The target is the beta subunit of 3'-dehydrocarminate deglycosidase from Microbacterium sp.

Target sequence: MFRERIIVQDSLVADESGSAFRIRLPWYRALPLSTIEELSVTVDGTAFDPARLRIAVNDGEWALAEAQLRTDDVWFVLDDATVRLPGLVLDAGAHEVQATLSMRIPYLPVAGKPLSMAETDQKRMDVKELTA

Starting minibinder sequence: SKEEEIERELEEFKKKLEKIFEKGFDLAKEEFDRRREINRKKIEAGRFPRPSAGYTREEFEEYIEEFKENMKDIIEYIVELYKEELEEEAKNQ

Here is the predicted structure of the unmutated complex.
């Protein structure tokens, strides 16, 4: 699977308002945002509230639940999505970021239900300060 | 037998998956071309694409070849998921 390719290495940024990092689609074909079944993030062993997650792709940005309703917004292969973690203030230095991304593959039914492919990636990354 | 039925269904499912993936490579190329057209329209309108949106056809084709090298493992994983469903169904009969 593509587990080691989800989190973009060294993409972690943070300031006093929150943090963000980038992820890649772990599939070979473009998928609508509505096929995201789960995106969960853990930083240094602490889960970030999914209701507060935001995802930015295709010049748009949405709360995760809003992104999951968007059938016309396509996440293309090799395009990075930005995952935003509002309010998560990170000290300088290295942090352990874990992400689980589950995508529904609508054209691959298994036992009458679209396949759900979940992958987990983990990277240790230094925070890069956002310049004011 | 039930075991023979399961094996026959798994083999048919595997062949179906292989056809889906083979067609998928052509669709992926079409999707890449659509992405590049979107970016071209942004440039014409005086907007610049995001830094990650400038992948070349060569970079995309290298990614597709990497996926093809993993395709057998991906298919085996999916077939195993289906096998588990069929075996669980058989236990309940």

Every structure and every effect on binding here is a computed prediction, not a measurement.

## Mutant 1

What do the loop swaps F48K, R50G and P51T do, together with N70E in helix 2?

Predicted affinity rises, and this mutant replaces the start as the baseline. Binder Pro51 has no steady partner, whereas Thr51 hydrogen-bonds to target Asp79 and the backbone of Leu78 and Asp80. Binder Gly50 gives up arginine's contact with target Val57, Lys48 grazes target Asp59, and Glu70 settles against target Phe2. Threonine offers a hydroxyl and a backbone NH that proline lacks, a plausible explanation, though no swap is isolated.

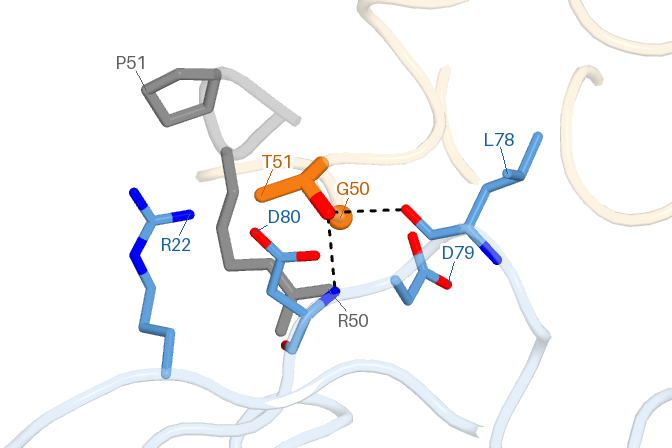
P51T and R50G by target Leu78, Asp79 and Asp80, with old side chains gray, new ones orange and target residues blue. In every panel, a dashed line is a polar contact in that particular model; the description keeps to bonds found in a majority of the models.

## Mutant 2

How does the binder respond to F13V, S52K, Y63L and E85S?

It ranks worse, so the baseline stays. In the binder's loop, Ser52 hydrogen-bonds to target Leu78 and Asp79, which Lys52 only brushes. In helix 2, Leu63 reaches target Phe2 but loses tyrosine's bond to the Trp27 backbone and its contacts with Val77 and Leu78. Binder positions 13 and 85 had only faint contacts, making the lost hydrogen bonds the likelier cause.

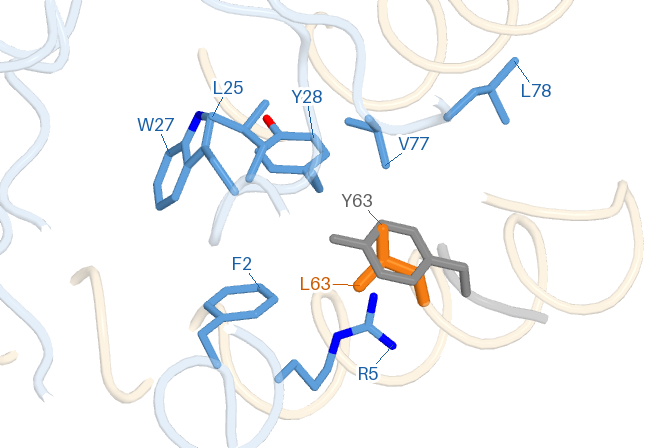
Y63L among target Phe2, Trp27, Val77 and Leu78.

## Mutant 3

What comes of F25V in helix 1 with E80S and Y82E in helix 2?

The mutant ranks slightly better and becomes the baseline. Binder Glu82 trades tyrosine's packing against target Val110 and Ala111 for a hydrogen bond to the Ala111 backbone, while binder Ile78 and Leu81 take up contact with Val110. These gains may outweigh binder Val25's looser contact with target Tyr28. Binder position 80 has no steady partner either way.

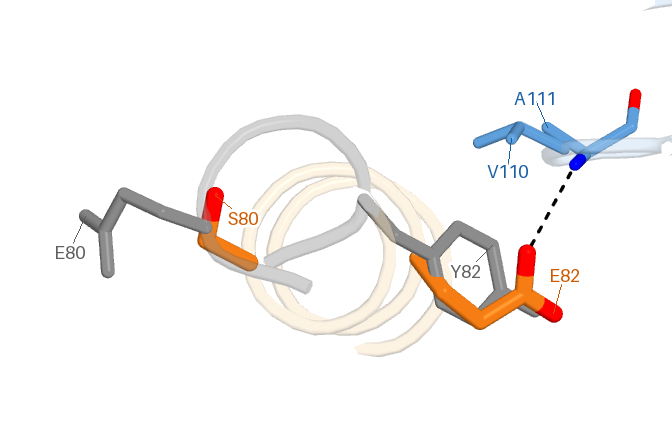
Y82E and E80S with target Val110 and Ala111.

## Mutant 4

Do E9L, R35M and E89Q change predicted binding?

Hardly, and they are not kept. In helix 1, Met35 loses arginine's salt bridge to target Asp79 but lies against both that residue and Phe76, so packing may make up for the charge pair. Binder positions 9 and 89 make no lasting contact before or after.

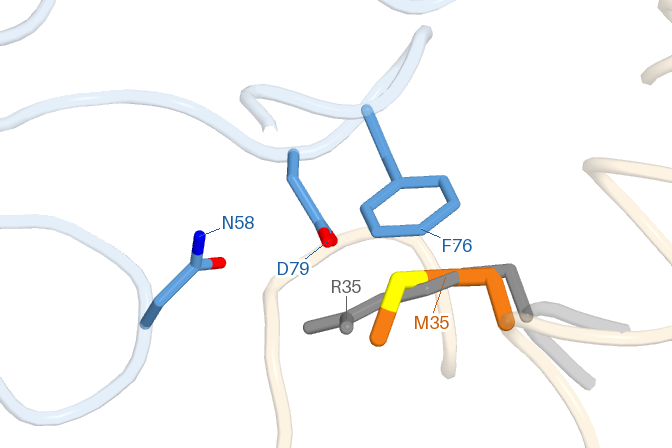
R35M beside target Phe76 and Asp79.

## Mutant 5

What happens with G24V, A28Q, T51K and F67M?

Predicted affinity falls, and the baseline holds. Binder Lys51 forms a salt bridge with target Asp80, but loses threonine's bonds to the Leu78 and Asp80 backbone and brings positive charge near target Arg22 and Arg24. In helix 2, Phe67 meets target Phe2, Trp27 and Tyr28, while Met67 keeps only Tyr28. Either loss could outweigh the contacts that helix 1's Val24 and Gln28 add around target Tyr28 and Arg29.

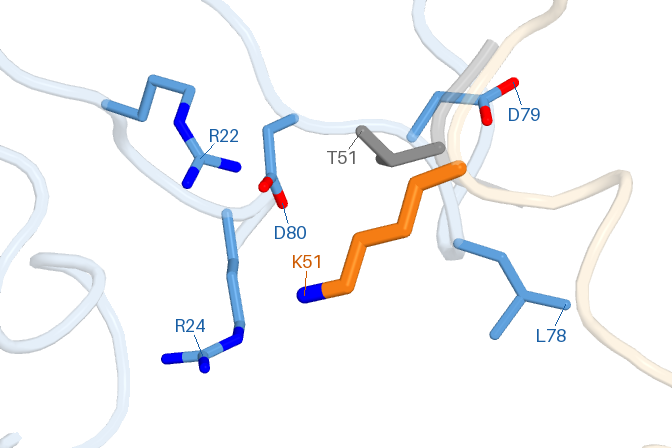
T51K with target Arg22, Arg24, Leu78 and Asp80.

## Mutant 6

And if T51K comes with L81M and E82L in helix 2?

This set is also predicted to weaken binding and is dropped. Binder Lys51 again exchanges hydrogen bonds for a salt bridge close to the target's arginines. Binder Met81 still meets target Val110, but Leu82 loses the bond to target Ala111. The shared lysine is a reasonable suspect, though it is not tested alone.

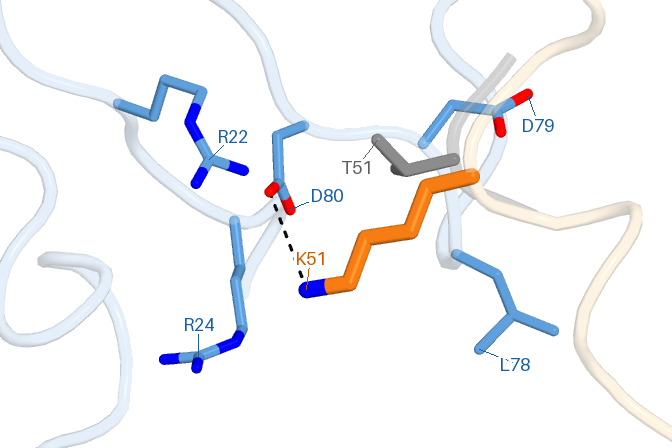
T51K near target Arg22, Arg24, Asp79 and Asp80.

## Mutant 7

What does E85W do by itself?

Predicted affinity rises slightly, and the swap joins the baseline. Glutamate and tryptophan both rest against target Ala111 from this spot late in helix 2, but the broad ring may cover that small nonpolar residue better. Contacts shift elsewhere too, with binder Phe13 gaining target Val110 and binder Phe21 losing target Leu108.

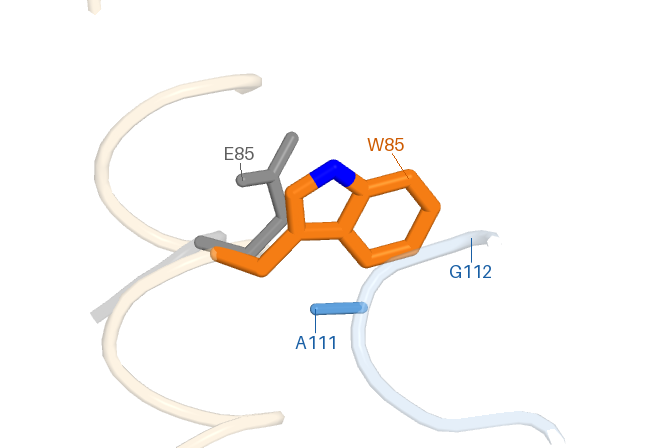
E85W next to target Ala111 and Gly112.

## Mutant 8

Where do Y55I, L81I, E84K and W85Y leave the design?

It ranks about level with the baseline, which stays. The binder's loop residue Ile55 keeps target Leu78, and in helix 2, Ile81 and Tyr85 keep target Val110 and Ala111 respectively. Binder position 84 has no steady contact. The three packing sites seem to accept other sizeable hydrophobic or aromatic side chains.

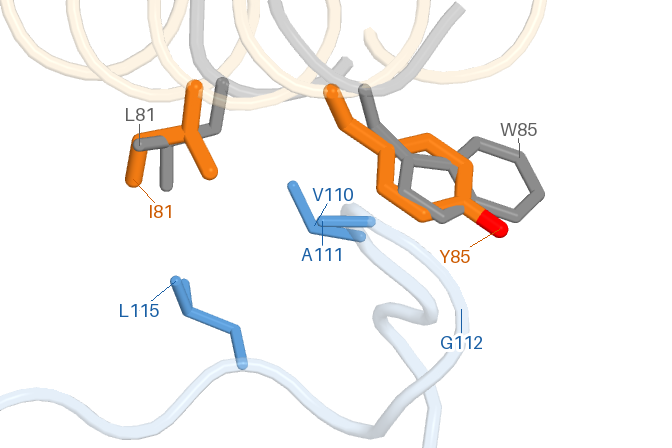
L81I and W85Y by target Val110 and Ala111.

## Mutant 9

How do A28D and E31Y in helix 1 fare with T51V in the loop?

They rank worse and are set aside. Binder Tyr31 lies against target Val74 and Phe76 but loses glutamate's salt bridge to Arg29 and bond to the Ala30 backbone, though binder Asp28 picks up the latter. Binder Val51 has threonine's shape without its hydroxyl, and the bonds to target Leu78 and Asp80 disappear. Both polar losses may contribute.

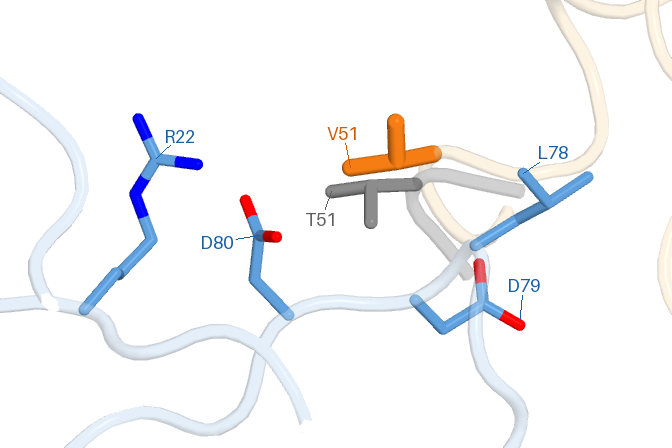
T51V beside target Leu78, Asp79 and Asp80.

## Mutant 10

What is the effect of K42Y in helix 1?

Predicted affinity is essentially unchanged, so the binder keeps Lys42. Its salt bridge to target Asp59 gives way to a hydrogen bond and packing between tyrosine and the same residue, apparently an even trade.

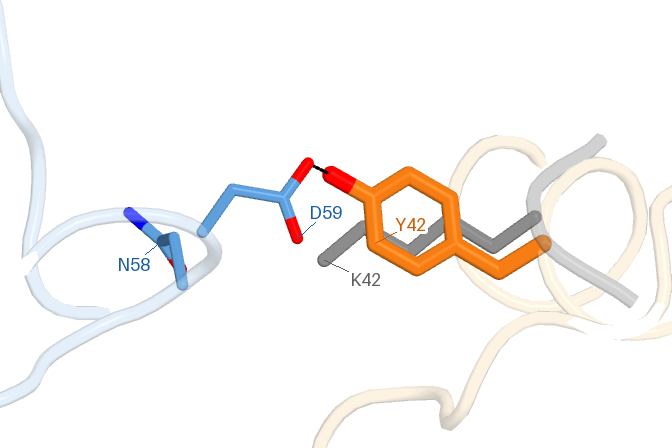
K42Y with target Asn58 and Asp59.

## Mutant 11

Does F32M, also in helix 1, move the ranking?

Not appreciably, and the baseline stands. Binder Phe32 sits against target Phe76 and Leu78, whereas Met32 only skims Phe76. The contacts do not explain why this loss costs so little.

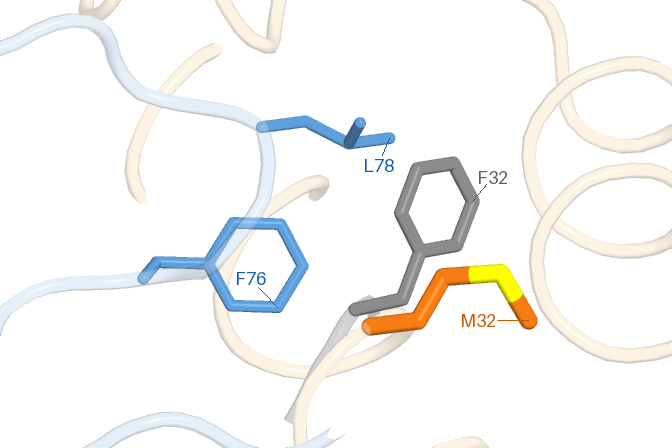
F32M by target Phe76 and Leu78.

## Mutant 12

What follows from F13H, I78A and W85Y?

Predicted binding stays about the same, and none is carried forward. In helix 1, His13 replaces packing against target Val110 with a hydrogen bond to the Pro109 backbone. In helix 2, the small Ala78 loses most of isoleucine's contact with target Val110 and Leu115, while Tyr85 keeps target Ala111. Gains and losses may cancel.

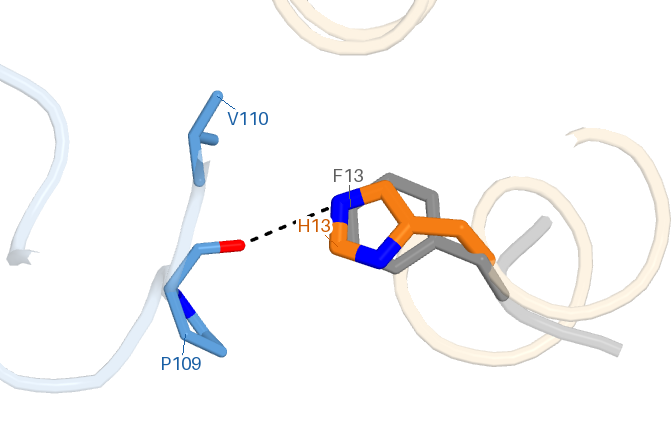
F13H near target Pro109 and Val110.

## Mutant 13

How does R35M behave alone?

It ranks much like the baseline, which retains Arg35. Methionine again lies along target Phe76 and Asp79 without the salt bridge, suggesting that this helix 1 position can do without a charge if packing remains.

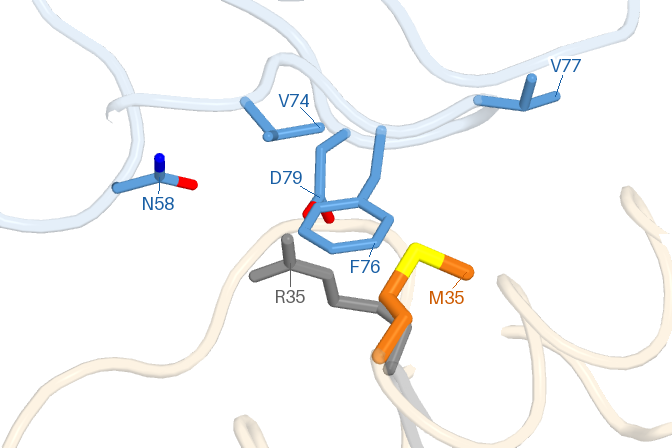
R35M among target Asn58, Phe76 and Asp79.

## Mutant 14

What about G24Y in helix 1 with F60V, E70I and I78L in helix 2?

Predicted affinity falls sharply, and the swaps are discarded. Binder Tyr24 adds contacts with target Tyr28, Arg29 and Tyr107, but binder Ile20 loses Tyr107, so the new bulk may disturb the fit. Binder Val60 gives up most of phenylalanine's contact with target Phe76 and Leu78. Binder Ile70 gains target Phe2, and the leucine at 78 keeps isoleucine's partners. Positions 24 and 60 are the likeliest causes, but cannot be separated.

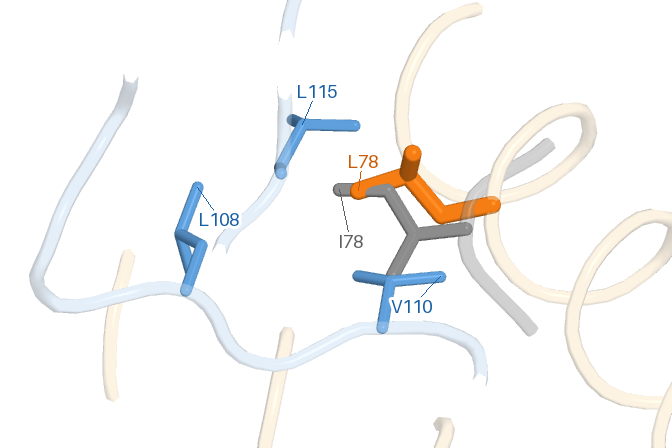
I78L with target Leu108, Val110 and Leu115.

## What the target wants

The best design is mutant 7, which ranks far better than the start and has a confidently predicted interface. It carries F25V, F48K, R50G, P51T, N70E, E80S, Y82E and E85W.

Its sequence: SKEEEIERELEEFKKKLEKIFEKGVDLAKEEFDRRREINRKKIEAGRKPGTSAGYTREEFEEYIEEFKEEMKDIIEYIVSLEKEWLEEEAKNQ

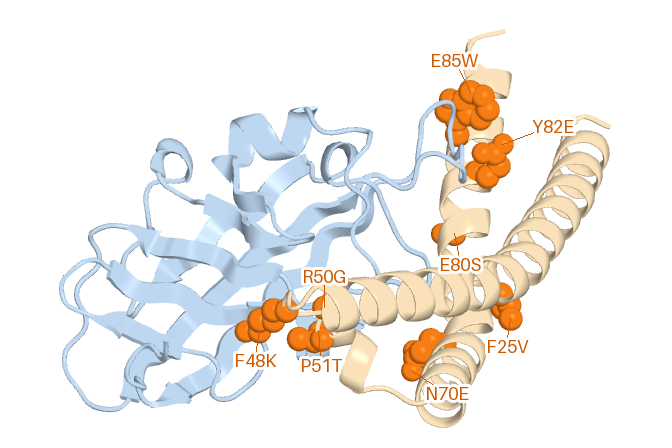
The whole complex, with the target pale blue, the binder pale orange and side chains that differ from the start as orange spheres.

The predictions favor small hydroxyl side chains, Thr51 and Ser52, in a binder loop that hydrogen-bonds along target Leu78 to Asp80. They also favor keeping binder Glu31 opposite target Arg29, and aromatic rings in helix 2: Phe60 on target Phe76 and Leu78, and Tyr63 and Phe67 around target Trp27. These preferences are inferred from combined swaps. Only Trp85, against target Ala111, shows a predicted gain alone, and it is slight.

Binder positions 32, 35 and 42 each tolerate a different large side chain, and 13, 55, 78 and 81 appear adaptable too. The predictions argue against lysine or valine at 51, lysine at 52, bulk at Gly24, and removal of the acid at 31 or the rings at 60, 63 and 67.